# A minibinder against a Phytophthora bZIP transcription factor

The starting design is a 67-residue minibinder that lays its second and third helices across helix and strand residues of its target, a bZIP transcription factor from Phytophthora.

Target sequence, possibly a single domain: MALNVTDGNLRGVEALLENWRVFSLSFDNVHVELEHLHKAAEGSLIATTTTSVTISENTLQRLFPHLNSDGKGGVEGGEWSDLAKKLLGQCLVMRGSVRFDWDGTMERVVDMFSQLDMLSPMLRVLGSLEDVSFVFEKALISPDGRLNLHVEGGFRSNIRSR

Starting binder: MKKTFEEIKREVREAIREEEERRGGKPLDPEEKAAVMIRLLQKRYDFGELMELLIEFLGDEPPEFFS

Folding the sequences together gives this model.
Amino acid sequence: MALNVTDGNLRGVEALLENWRVFSLSFDNVHVELEHLHKAAEGSLIATTTTSVTISENTLQRLFPHLNSDGKGGVEGGEWSDLAKKLLGQCLVMRGSVRFDWDGTMERVVDMFSQLDMLSPMLRVLGSLEDVSFVFEKALISPDGRLNLHVEGGFRSNIRSR
Amino acid sequence: MKKTFEEIKREVREAIREEEERRGGKPLDPEEKAAVMIRLLQKRYDFGELMELLIEFLGDEPPEFFS
């Protein structure tokens, strides 16, 4: 029981950093500005951020393959949909945060949580909630910026996001 | 040449002292100290490295840093 909590905290930190690494490779012109650090109740630290990215063909292939007519991001030679063409080249400016959970008894960080607001800038670019819903329905990234990449048996996946 | 965490701590404290001098010697509050630290470190480290540094700062002396 307790080992899973400890591994979860270490794995949570490593998983968050790996998620950032893959995220940064999926977009062009990635920039993160750390805006503010403040202490939250119960000893947690919150870093607030602004993240700017540019949507590229690589972004569409890796994270929004369902917007290509082949459903696989162009692997089989499909064409990008009108929504994908509208997204291509757009700069998304996302507000976000990283929370560090500190445990005073253990005197260390025991967990980290990260989120980005990808929903707001996507709505601004697309102009309707219906289009935003369609873009995210089968995307491999959630509106809060978490990657949902599932690798199983070595196949490239079109994992349905929930 | 890479810097040790102790060297980074000294540089942050020096940057805070310099900012206090610019303000006529008035002490910075914790949020102002954090702002100085962020401004200094963001020039040198990417986001992943910054997160690792923040974890180290918290593990070293978290009450002093933000108290």

Binder helix 2 runs along target strand residues E33 to L37. Helix 3 covers a hydrophobic surface that includes target L17, W20, F100 and V109, and the binder's tail places F66 against target L37 and L45. All structures and binding effects here come from computation, with nothing measured. Each round mutates the baseline, the best binder so far.

## The target strand and its surroundings

Round 1 tries Q42N, and its predicted effect on binding is unfavorable. Binder Q42 rests against target E33 and L34 and hydrogen-bonds to the L34 backbone. The variant cannot be placed confidently, but asparagine, one methylene shorter, may fall short of that bond.

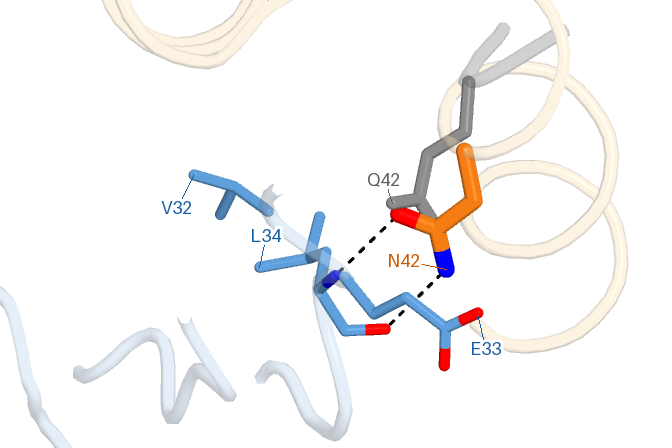
Q42N beside target V32, E33 and L34, with the old side chain gray, the new one orange and target residues blue. These views use one predicted model apiece and draw its polar contacts as dashes; some don't hold up in repeat predictions, and the text doesn't count them.

As I read the prediction, F47I in round 2 is a loss for binding. Binder F47, on helix 3, lies against target W20 and V32. No reliable pose emerges with isoleucine, which I suspect cannot replace the ring's broad surface.

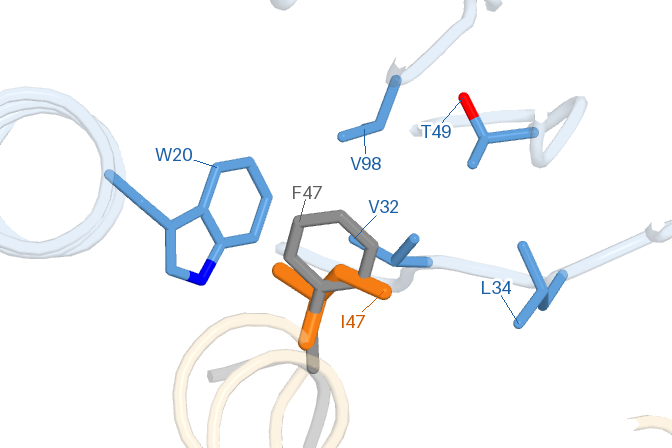
F47I among target W20, V32, L34, T49 and V98.

In modelled binding, round 3's E31A neither gains nor loses against the baseline. Binder E31 only grazes target H38, and alanine makes no lasting contact, so little seems at stake. The baseline keeps E31.

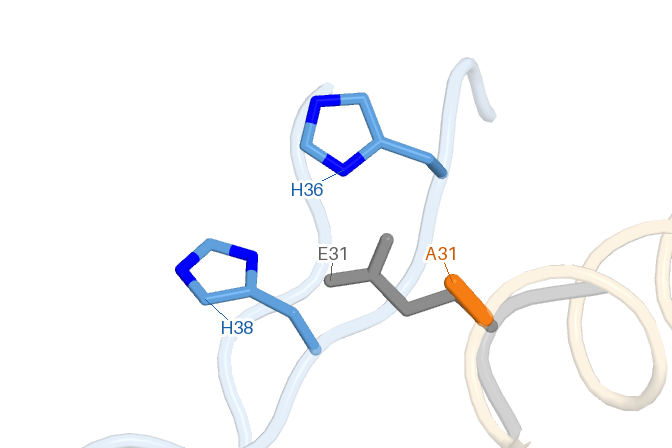
E31A near target H36 and H38.

## Helix 3 beside target R108 and V109

With G59N in round 4, predicted binding strength grows substantially. The binder's glycine hardly reaches target W102 and E107, whereas asparagine leans on target R108 and hydrogen-bonds to the V109 backbone. This polar anchor apparently outweighs the loss of binder L58's contact with target W102. G59N joins the baseline.

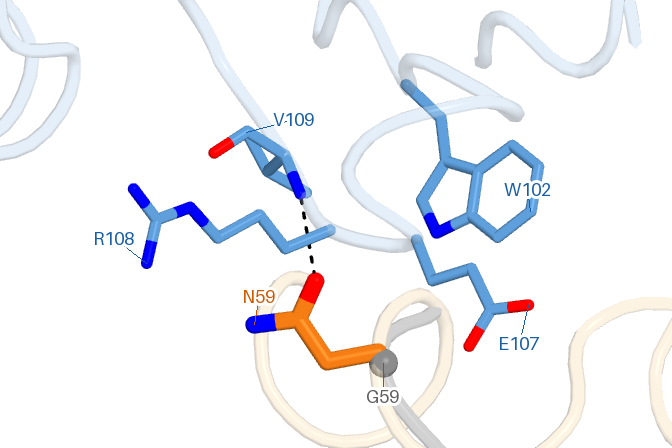
G59N with target W102, E107, R108 and V109.

## Helix 2 and the far end of helix 3

Round 5 puts I38P on the binder, and predicted affinity falls sharply. Binder I38 nestles against target L34, H36 and L37, while the variant has no dependable placement. Proline lacks the amide hydrogen a helix needs, so it probably distorts helix 2 as well as removing packing.

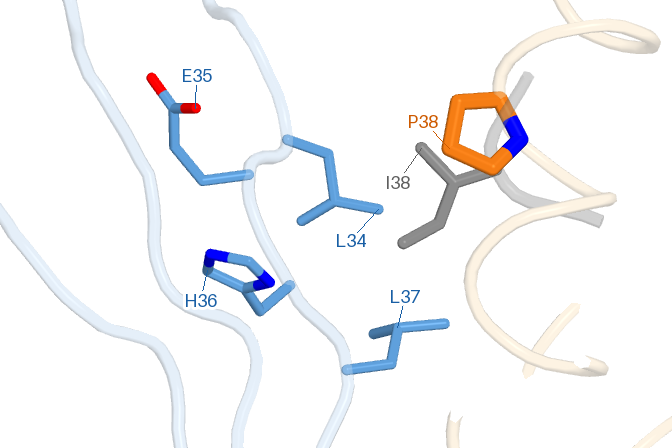
I38P laid onto the earlier pose, with target L34, E35, H36 and L37.

R44T, in round 6, is expected to be neutral for binding. Neither side chain steadily engages the target from this helix 2 position, which likely explains the indifference. Binder R44 stays.

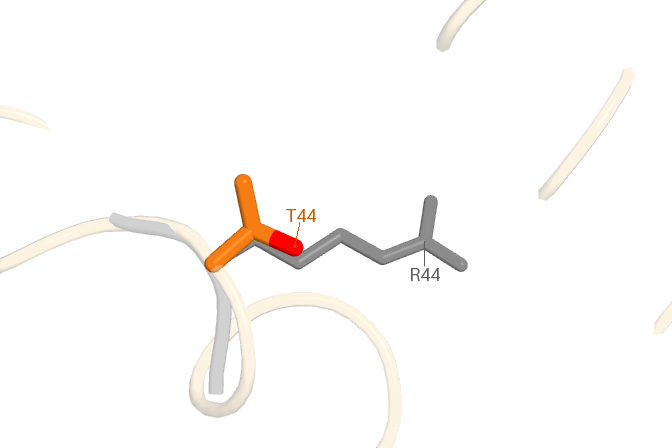
R44T, with no target residue close enough to draw.

The computed effect of N59L in round 7 is strongly unfavorable. Leucine still meets target R108, but its side chain cannot hydrogen-bond to the target V109 backbone. Binder L58 also trades target V109 for W102. I infer that position 59 needs the polar bond more than it needs bulk.

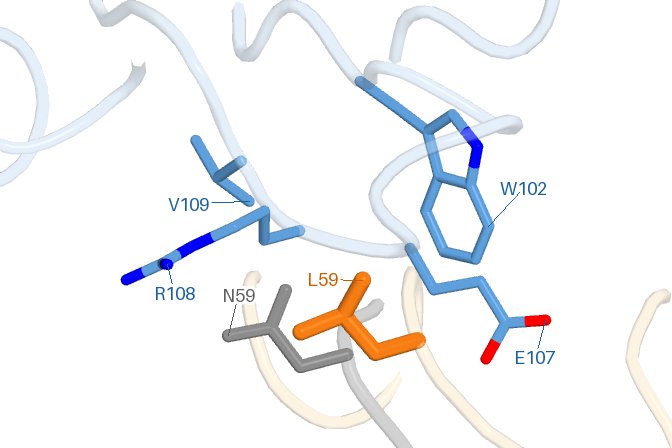
N59L beside target W102, E107, R108 and V109.

I read round 8's I38N as a large predicted loss. Asparagine touches target L34 and bonds to its backbone, but gives up target H36 and L37. The pose shifts: binder Q42 and L50 lose target L34, while binder A34, L50 and I55 pick up target L34, V32 and L17, respectively. These new contacts seem a poor exchange for the original fit.

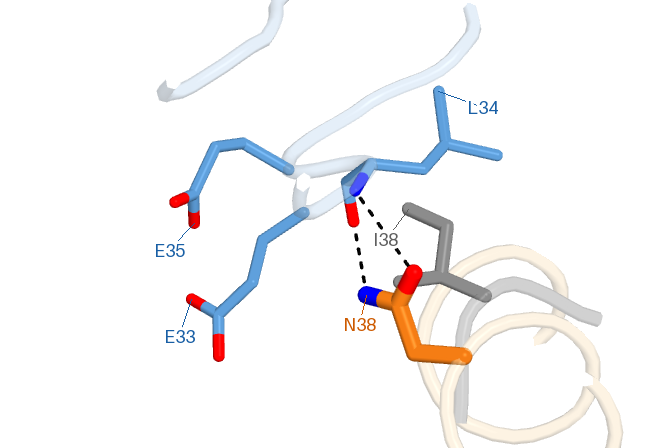
I38N with target E33, L34 and E35, the old binder laid onto the new pose.

## Helix 3 from target W20 to W102

For predicted binding, G48P in round 9 is an improvement over the baseline. Binder G48 just brushes target L17, whereas proline sits against target W20, and binder M51 gains target M112. Position 48 lies near the start of helix 3, where proline is generally tolerated, so the ring probably adds packing at little structural cost. G48P is carried forward.

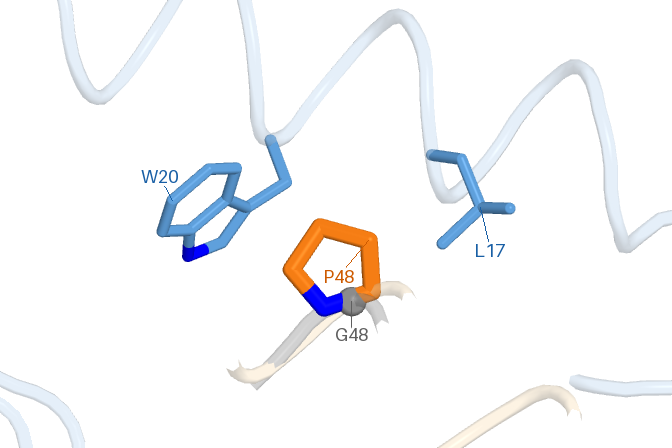
G48P next to target L17 and W20.

With L58R in round 10, modelled binding strengthens. Binder L58 contacts target L45, F100 and V109. Arginine keeps target L45 and V109, exchanges F100 for W102, and hydrogen-bonds to the target G43 backbone. Its aliphatic stem plausibly stands in for leucine while its tip adds a polar attachment. The baseline now carries G48P/L58R/G59N.

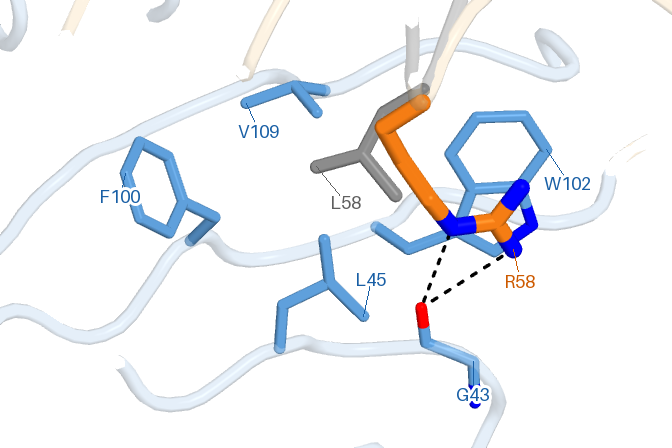
L58R among target G43, L45, F100, W102 and V109.

Round 11 introduces R58V, and computed affinity decreases. Valine retains the packing with target L45, W102 and V109 but loses the bond to target G43. That supports a role for arginine's tip, although binder F66 also lets go of target L37.

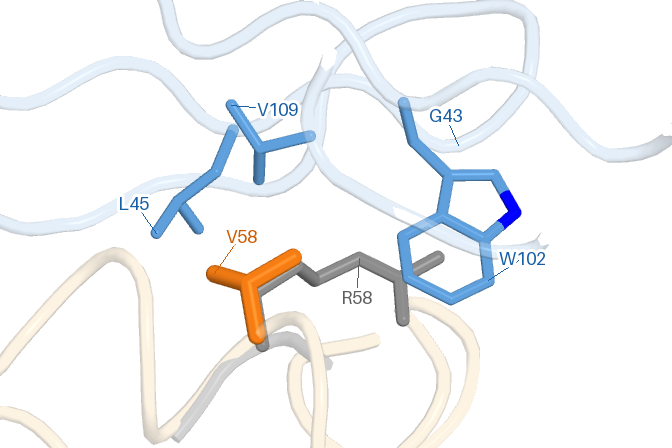
R58V with target G43, L45, W102 and V109.

## The target-facing sides of both helices

I38Y, in round 12, is predicted to leave binding about the same. Tyrosine preserves the contacts with target L34, H36 and L37, and adds packing and a backbone hydrogen bond at target E35. Binder A34 loses target L37, perhaps offsetting those additions. The site evidently has room for a ring, but the baseline keeps I38.

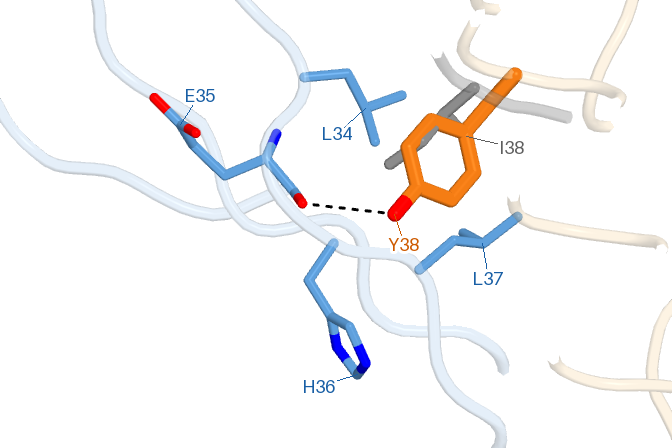
I38Y along target L34, E35, H36 and L37.

Round 13's I55H has a strongly unfavorable predicted effect. Binder I55 fits among target V13, F100, V109 and M112, and the variant finds no convincing pose. A polar imidazole is probably a poor match in both shape and chemistry for this greasy pocket.

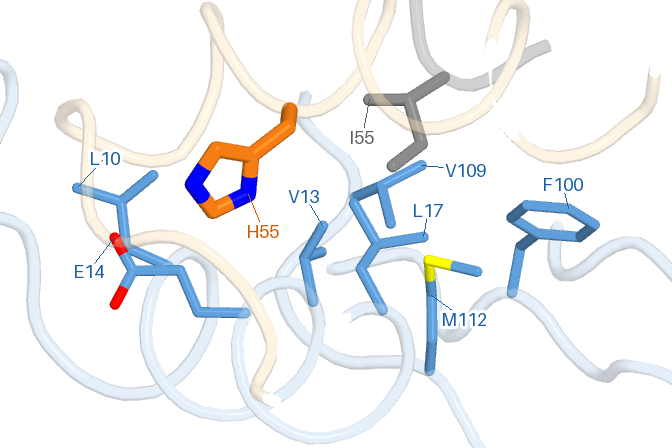
I55H laid onto the earlier pose, with target residues including V13, F100, V109 and M112.

To my eye, N59K in round 14 is a major loss in modelled binding. It removes the asparagine that touches target R108 and bonds to V109, and the pose becomes uncertain. Lysine may be too long to reproduce that bond, and it would bring positive charge near target R108.

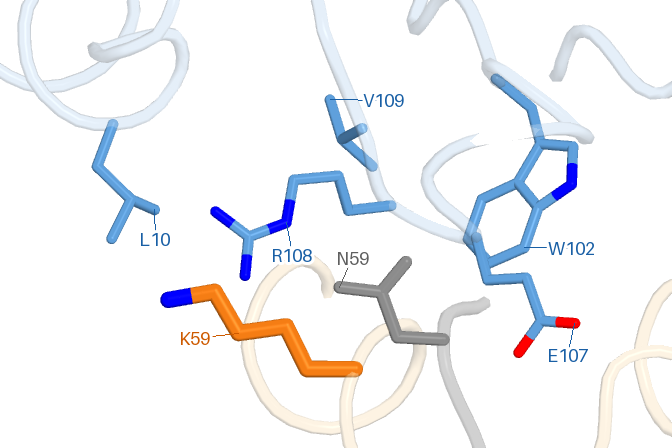
N59K near target L10, W102, E107, R108 and V109.

Round 15 repeats I38N on the updated baseline, and in predicted binding it is again a long step backward. Packing against target L34, H36 and L37 gives way to a hydrogen bond to the L34 backbone. Binder R58 gains packing with target G43, but binder I55 loses target V13 and binder F66 loses target L37. Taken with the tyrosine result, this suggests that covering the strand matters more here than bonding to it.

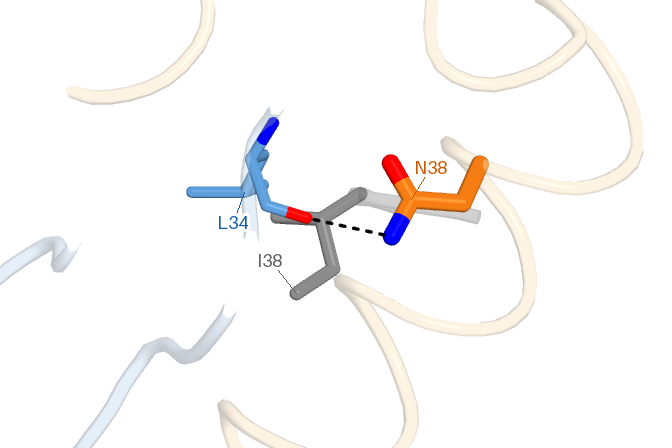
I38N beside target L34, the old binder laid onto the new pose.

With L50P in round 16, expected binding strength shrinks drastically. Binder L50 rests on target L34, and the variant cannot be positioned with confidence. This site is further into helix 3 than binder P48, so proline is more likely to disrupt the helical hydrogen bonds.

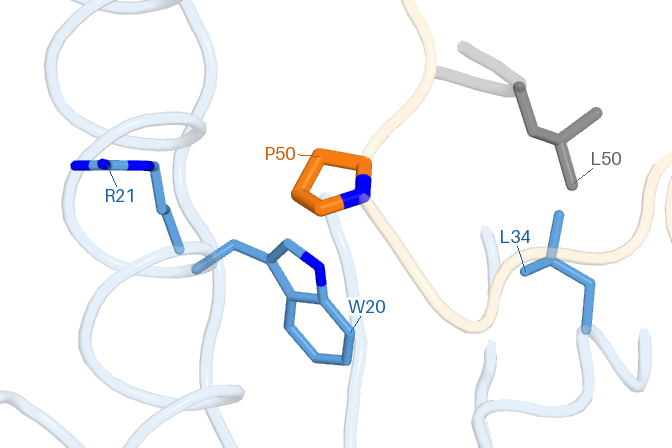
L50P laid onto the earlier pose, with target W20, R21 and L34.

## The binder's tail

F66Q, in round 17, is predicted to be highly detrimental to binding. Binder F66 covers target L37 and L45, whereas glutamine holds no stable contact and the binder adopts a different pose. The ring appears to help orient the whole binder, despite sitting in a loop.

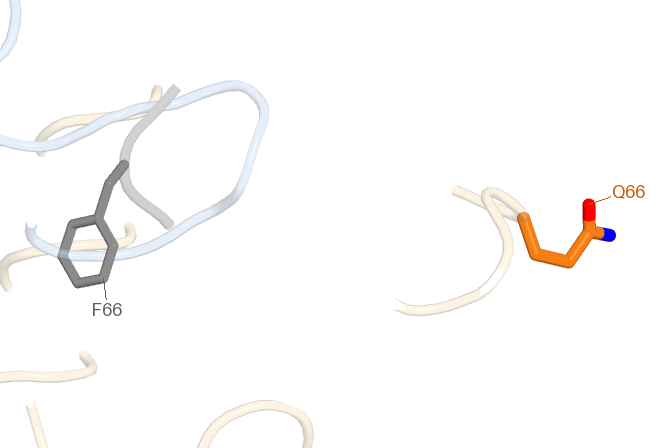
F66Q, the old binder laid onto the new pose, with no target residue close enough to draw.

## The interface as a whole

The best design is G48P/L58R/G59N, with a confidently modelled interface and far better predicted binding than the start.

Final binder: MKKTFEEIKREVREAIREEEERRGGKPLDPEEKAAVMIRLLQKRYDFPELMELLIEFRNDEPPEFFS

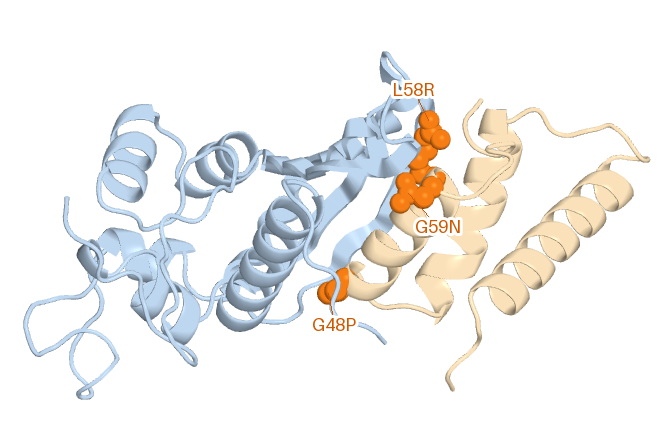
The final complex, with the target pale blue, the binder pale orange and the side chains changed by G48P/L58R/G59N as orange spheres.

The predictions favor a hydrophobic center flanked by hydrogen bonds to the target's backbone. On the binder, that means isoleucine or tyrosine at 38, phenylalanine at 47 and 66, leucine at 50 and isoleucine at 55, with proline at 48 against target W20. Binder M51 and L54 also line this center, though neither is tested by mutation.

For the polar anchors, reach and geometry appear to matter: binder Q42 bonds to target L34, binder R58 to target G43, and binder N59 to target V109. Binder positions 31 and 44 tolerate the mutations tried, although E31 hydrogen-bonds to target H36 in the final model. Binder E61 lies near the like-charged target E107, a possible repulsion that remains untested.

The predictions argue against proline within the binder's helices at 38 or 50, against trading hydrophobic packing for polar side chains as in I38N, I55H and F66Q, and against losing the ring at 47. They also disfavor shortening the anchors at 42 and 58, or replacing the asparagine at 59 with leucine or lysine.